# Mutating a minibinder against a PadR-family regulator

A valine sits at the centre of this binding site, where side chains from both helices of a 65-residue minibinder meet. It belongs to the target, a bacterial transcription regulator PadR N-terminal domain-containing protein.

Target sequence: MANYLGEFEIIVLAALVRLGDDAYGVSINDEIESRTGRTSSVGALYTTLSRLSAKGYVRSRLGEATPQRGGRAKKYFEITSEGLASLEQSARVLHGMLGGIAGWPQKAPG

Starting binder sequence: PRERVARVARRRRADLAQFARLQRSAATGVPDPENDGVILTPEQLVEFGEFIVDYFYDIFAEALQ

Structure prediction before any mutation:
Amino acid sequence: MANYLGEFEIIVLAALVRLGDDAYGVSINDEIESRTGRTSSVGALYTTLSRLSAKGYVRSRLGEATPQRGGRAKKYFEITSEGLASLEQSARVLHGMLGGIAGWPQKAPG
Amino acid sequence: PRERVARVARRRRADLAQFARLQRSAATGVPDPENDGVILTPEQLVEFGEFIVDYFYDIFAEALQ
């Protein structure tokens, strides 16, 4: 069962959950940058979304075509139920490994 | 807003360079570590090109608001 999510896959799936039905290229990268401070490339985002889609964790839909976009529909991305289950499992694993570490220096209250 | 537009323009140039690297890998069949060794099919390359066009159209339109 080699279904472990990579770090960026976790971040992308979490961004999809946070964005709901408003997840597209720009909004996904904006959400990631806002939440993590990480700047990600369009290529990294595309390849990650493509990989997640091949795993069945992401699906896409086309929005309504409008004259303002030259008749081009905007492509939206959504997490699937399988993707959500995978994300939740990865979160539980990480929480279990990180939780209860005595003297964990990264979590100093600010 | 000018700082945000400038940052967007720099990101666009980097993203176009990455697209060019993916095009080269797809044409040659040689994996590129800078793209995690990804080799796109011709269909995926077209899809990526469309993704980039939509991305920069949306980012430009939103930056002007």

All structures and binding effects here were computed, and experiments would be needed to confirm them.

In the starting model, the binder's first helix made polar contacts around that valine, target Val42. The second helix laid aromatic side chains against target Val42 and Tyr46, while its acidic residues reached a target loop carrying Arg69 and Arg72. Every mutation below is in the binder.

## D58A

Assessed against the target, D58A showed a predicted loss in affinity from the start. Asp58, on the binder's second helix, had rested against target Tyr24 and formed a salt bridge with Arg69. Alanine lacks both the charge and the reach, a plausible cause, although the mutant could not be placed reliably.

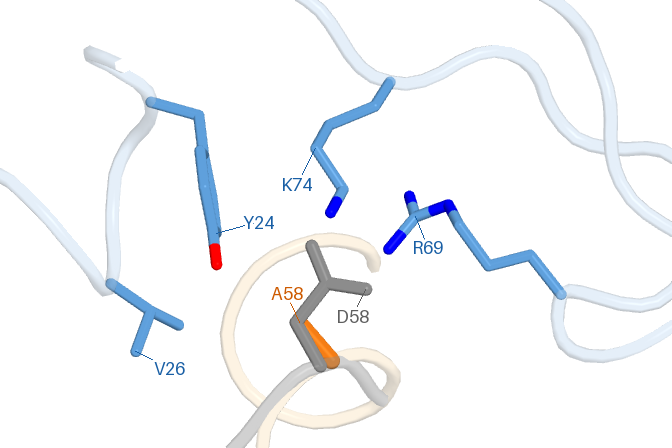
D58A, with the old side chain in gray, the new one in orange, and target Tyr24, Val26, Arg69 and Lys74 in blue. Dashes in these pictures mark polar contacts in a single prediction; some don't hold up in repeat predictions, and the text doesn't count them.

## Y57F

The binding outlook for Y57F was computed as roughly neutral, so the starting design stayed. Removing the hydroxyl from this second-helix residue cost a hydrogen bond to the backbone of target Gln68, while the ring still lay against Arg69. That bond apparently contributed little.

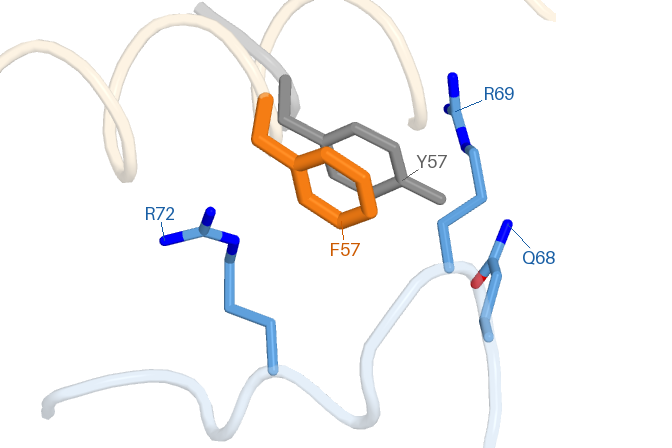
Y57F beside target Gln68, Arg69 and Arg72.

## Q44W

The Q44W mutant was expected to lose affinity. Binder Gln44, on the second helix, had hydrogen-bonded to target Tyr46 through its own backbone. Tryptophan could in principle do the same, and with no dependable model of the mutant complex, the cause remained open.

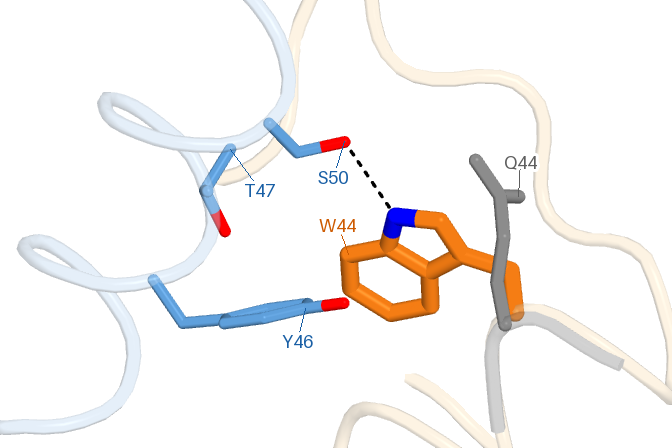
Q44W near target Tyr46, Thr47 and Ser50.

## Y57G

Relative to the best design so far, still the start, Y57G hardly altered the predicted association and was set aside. Glycine gave up the contacts with target Gln68 and Arg69, and binder Asp58 came away from target Tyr24. Even the ring at position 57 therefore seemed dispensable.

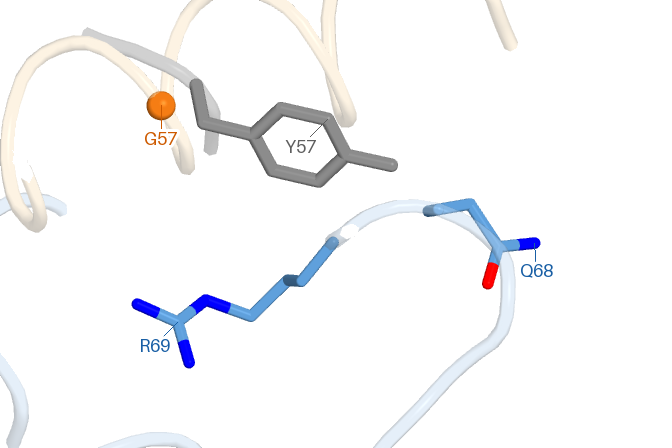
Y57G with target Gln68 and Arg69.

## Q44L

Mutant Q44L registered a computed drop in affinity. No trustworthy pose emerged to show whether the backbone bond to target Tyr46 survived. Since both leucine and tryptophan fared worse, this position may prefer a polar side chain.

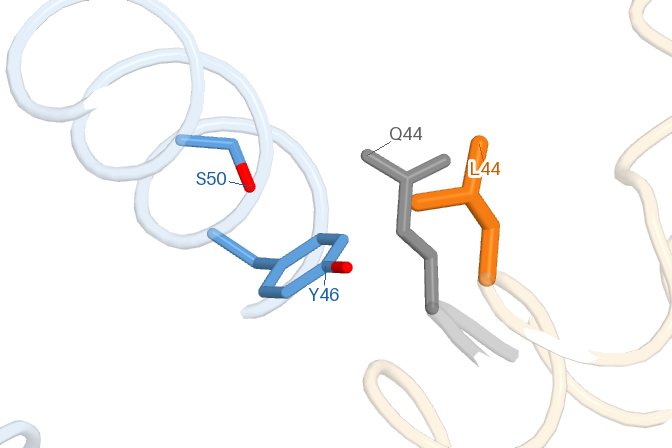
Q44L beside target Tyr46 and Ser50.

## V38Y

For V38Y, the predicted effect on binding was negative. Val38, in the binder's loop, had only grazed target Thr47. A large ring may be hard to accommodate there, but the mutant's placement was too uncertain to tell.

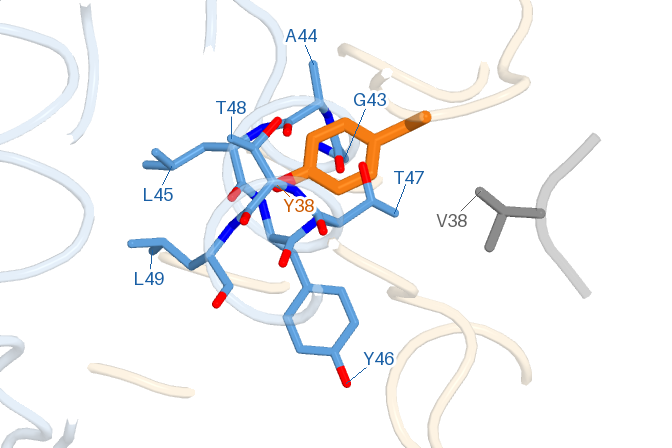
V38Y laid onto the earlier design's pose, with target residues Gly43 through Leu49.

## R7N

The R7N mutant was predicted to keep about the same affinity and was not retained. Neither arginine nor asparagine made a lasting target contact from this first-helix position, consistent with a site outside the interface.

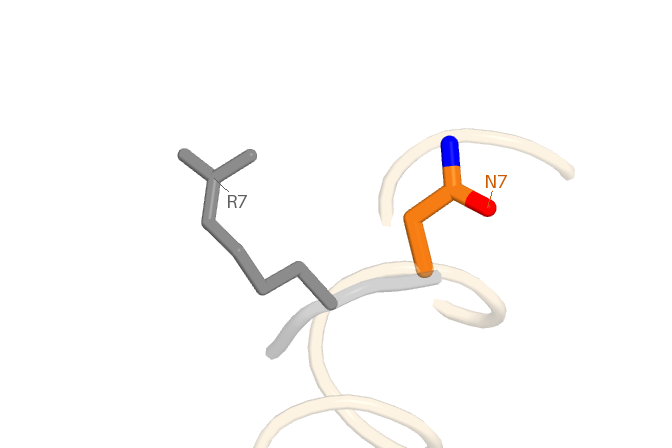
R7N, with the old binder laid onto the new pose and no target residue close enough to draw.

## I59A

Compared with the starting design, I59A greatly strengthened the modelled association and became the best design so far. Ile59, on the binder's second helix, had packed against target Val26, which alanine only brushed. Binder Gln18 also lost its hydrogen bond to target Gly43, and binder Phe51 its contact with target Gly25.

Lost contacts alone do not explain a gain. One possibility is that the branched isoleucine crowded the interface, while alanine, which also favors helices, let it settle.

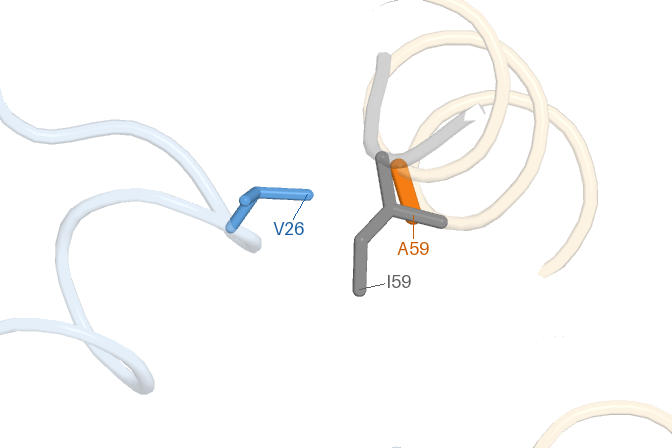
I59A next to target Val26.

## D15R

Added to I59A, D15R produced a large predicted loss in affinity. Arginine still touched target Val42 from the first helix but lacked the aspartate's hydrogen bond to that residue's backbone. The salt bridge from binder Asp54 to target Arg69 also disappeared. A long, positive side chain seemed a poor substitute for a short, acidic one.

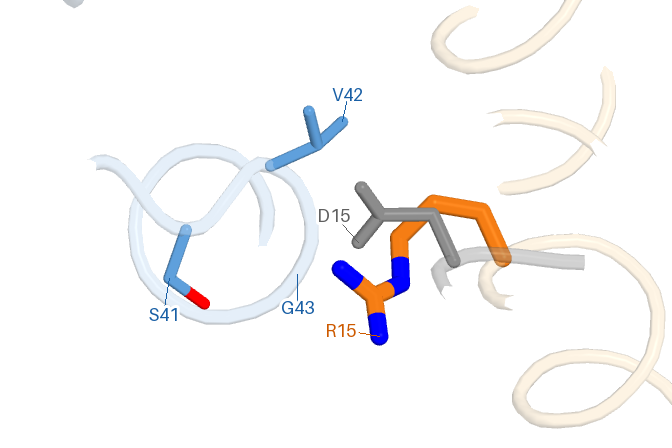
D15R with target Ser41, Val42 and Gly43.

## D54L

The computed outlook for D54L was about neutral, and it was not carried forward. On the second helix, salt bridges to target Arg69 and Arg72 gave way to packing against Lys75. Binder Tyr57 moved its hydrogen bond from the backbone of target Gln68 to that of Arg69, and binder Asp58 reached target Lys74. These new loop contacts may have offset the lost charge pairing.

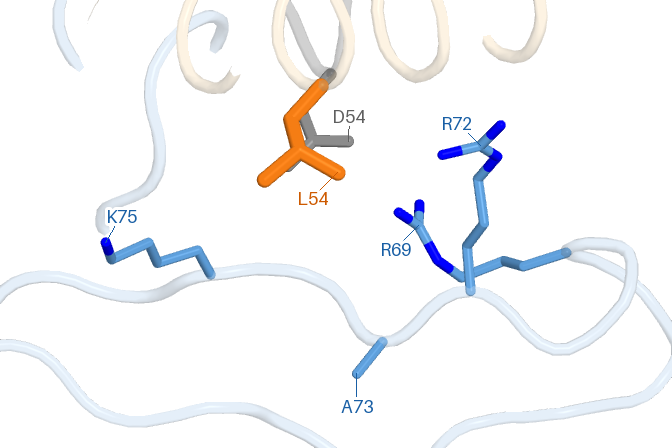
D54L among target Arg69, Arg72, Ala73 and Lys75.

## F48I

The F48I mutant was expected to bind about as well as the I59A design, which remained the best. On the second helix, isoleucine kept the phenylalanine's contact with target Tyr46 but not with Gly43, and binder Ile52 newly met target Val42. That gain may have balanced losses elsewhere: binder Gln44, Phe51 and Asp58 gave up contacts with target Tyr46, Leu49 and Tyr24, respectively.

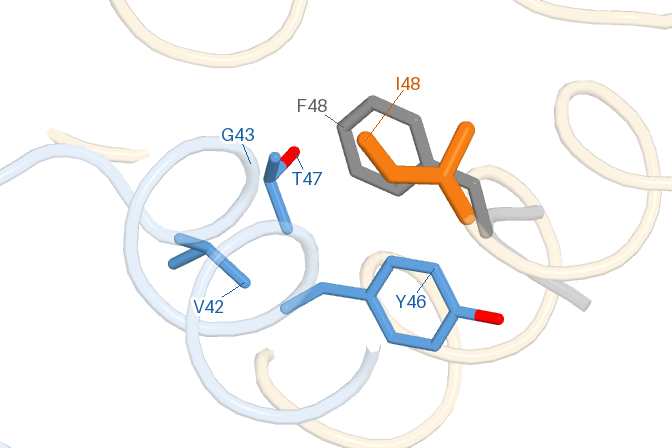
F48I near target Val42, Gly43, Tyr46 and Thr47.

## L22F

Relative to the best design so far, L22F strengthened the predicted association and was kept alongside I59A. Leu22, on the binder's first helix, had made no consistent target contact, whereas phenylalanine reached target Thr47. The larger ring probably extended the buried surface, since threonine offers a methyl group to pack against.

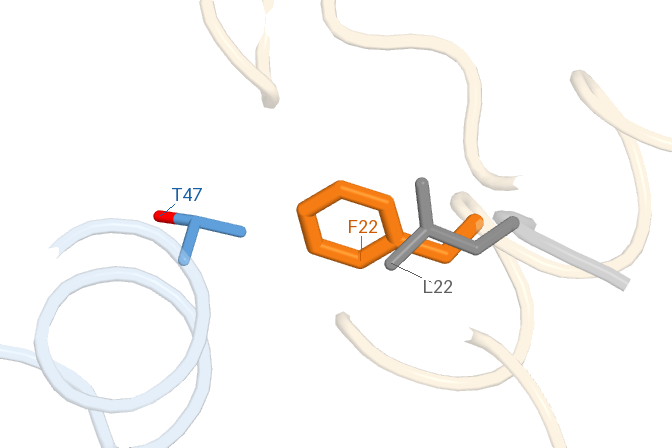
L22F beside target Thr47.

## Q18F

Mutant Q18F showed a computed loss in affinity. On the first helix, a hydrogen bond to target Ser41 was exchanged for ring packing against Gly43, and binder Phe48 lost contact with target Val42. The serine's neighborhood appeared better served by a polar amide.

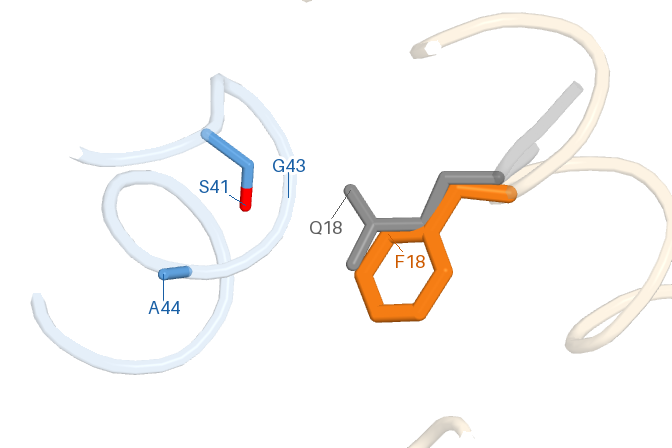
Q18F with target Ser41, Gly43 and Ala44.

## R11I

The predicted binding outlook for R11I was unfavorable. Binder Arg11, which had paired with target Glu33 at the start, by now hydrogen-bonded to the backbone of target Ser40. Isoleucine made no stable contact, and binder Phe48 again left target Val42. Reaching the target from this part of the first helix probably takes a long, polar side chain.

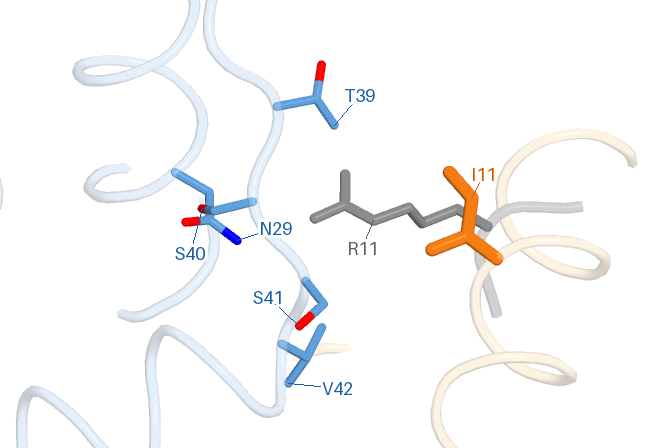
R11I near target Asn29, Thr39, Ser40, Ser41 and Val42.

## F48L

The F48L mutant was predicted to gain affinity, and the mutation joined I59A and L22F. Phenylalanine had touched target Val42, Gly43 and Tyr46, and leucine kept only Tyr46. However, binder Ile52 now packed against target Val42, and binder Asp15 against target Ser41.

A smaller hydrophobic residue may have let its neighbors close in. Isoleucine had also recruited Ile52 without a net benefit, so shape may matter too, although that mutant lacked L22F.

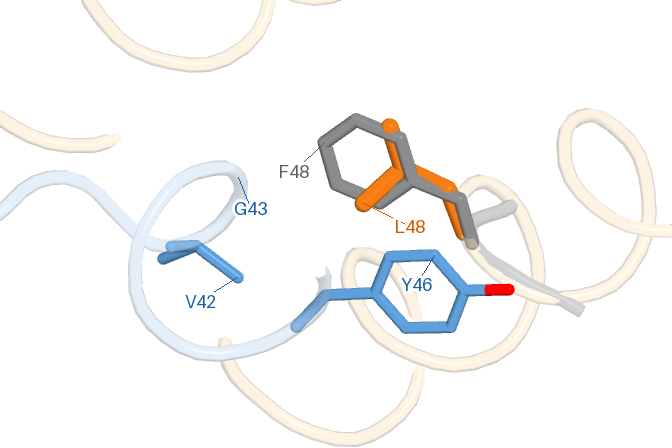
F48L beside target Val42, Gly43 and Tyr46.

## L48T

Against the new best design, L48T weakened the modelled association. Threonine still touched target Tyr46, but binder Gln18 lost its hydrogen bonds to target Ser41 and Gly43, and binder Gln44 its backbone bond to Tyr46. Threonine and isoleucine both branch close to the backbone, and both lost that Gln44 bond, suggesting that leucine's shape seated the helix better.

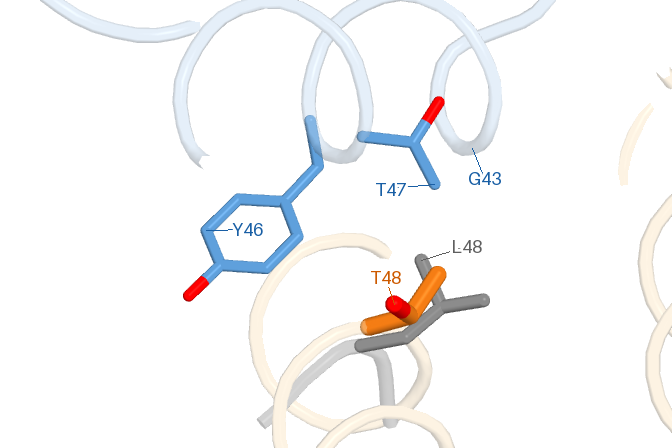
L48T with target Gly43, Tyr46 and Thr47.

## Y55I

Evaluated against the target, Y55I gave a predicted loss in affinity. From the second helix, tyrosine had spanned target Gly25, Val26, Asn29 and Val42 and hydrogen-bonded to Asn29. Isoleucine reached only Gly25 and Val26. Binder Asp15 also lost its contact with target Ser41 and its bond to Val42, and binder Phe56 left Val42. The tyrosine thus seemed to support contacts from both helices.

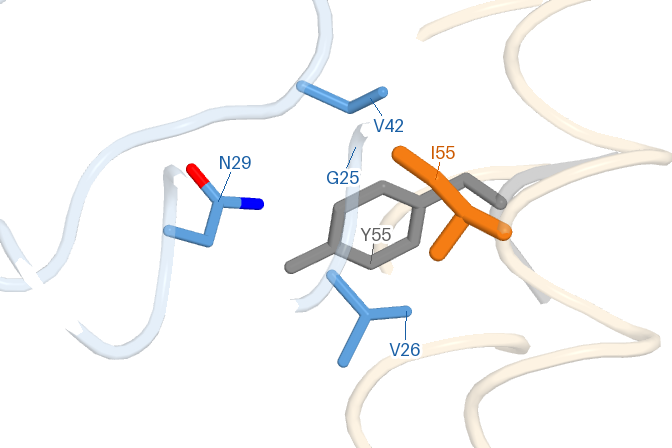
Y55I among target Gly25, Val26, Asn29 and Val42.

## D15H

The computed outlook for D15H was strongly negative. Histidine preserved the packing against target Ser41 and Val42 and the bond to the Val42 backbone, and only binder Ile52 lost its contact with that valine. These contacts do not explain so large a drop. Together with D15R, it suggested that aspartate's charge or compact size mattered.

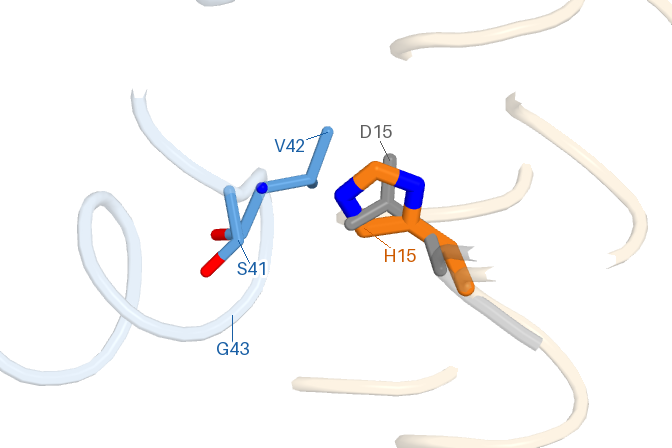
D15H beside target Ser41, Val42 and Gly43.

## The final design

The best design overall combined I59A, L22F and F48L. It was predicted to bind far better than the start, with a confidently modelled interface.

Final binder sequence: PRERVARVARRRRADLAQFARFQRSAATGVPDPENDGVILTPEQLVELGEFIVDYFYDAFAEALQ

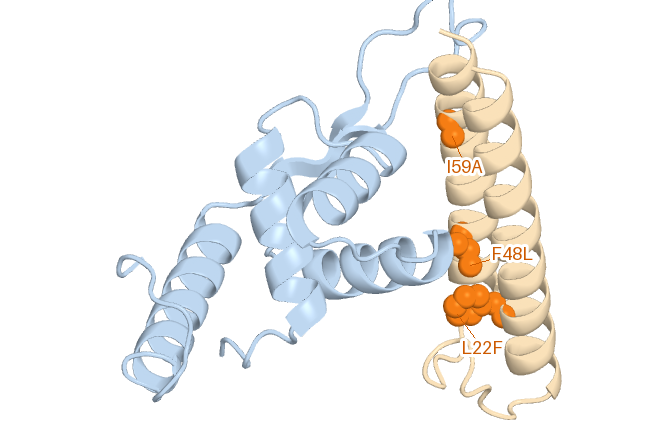
The final complex, with the target in pale blue, the binder in pale orange, and side chains that differ from the start as orange spheres.

## What this target wants from a binder

The predictions favored a hydrophobic core around target Val42 and Tyr46, built from binder Leu48, Phe51, Ile52, Tyr55 and Phe56, though positions 51, 52 and 56 were never varied. The preferred size depended on the binder position: small alanine at 59, medium leucine at 48, and aromatic rings at 22 and 55.

Along target Ser40 to Gly43, the models favored polar partners, namely binder Arg11, Gln18 and especially Asp15. They also favored keeping binder Gln44 near target Tyr46, and binder Asp58 opposite target Tyr24 and Arg69. Binder positions 7, 54 and 57 tolerated the mutations tried.

The predictions argued most strongly against arginine or histidine at binder position 15. They also disfavored hydrophobic replacements at 11, 18 and 44, tyrosine at 38, threonine at 48, isoleucine at 55 and alanine at 58.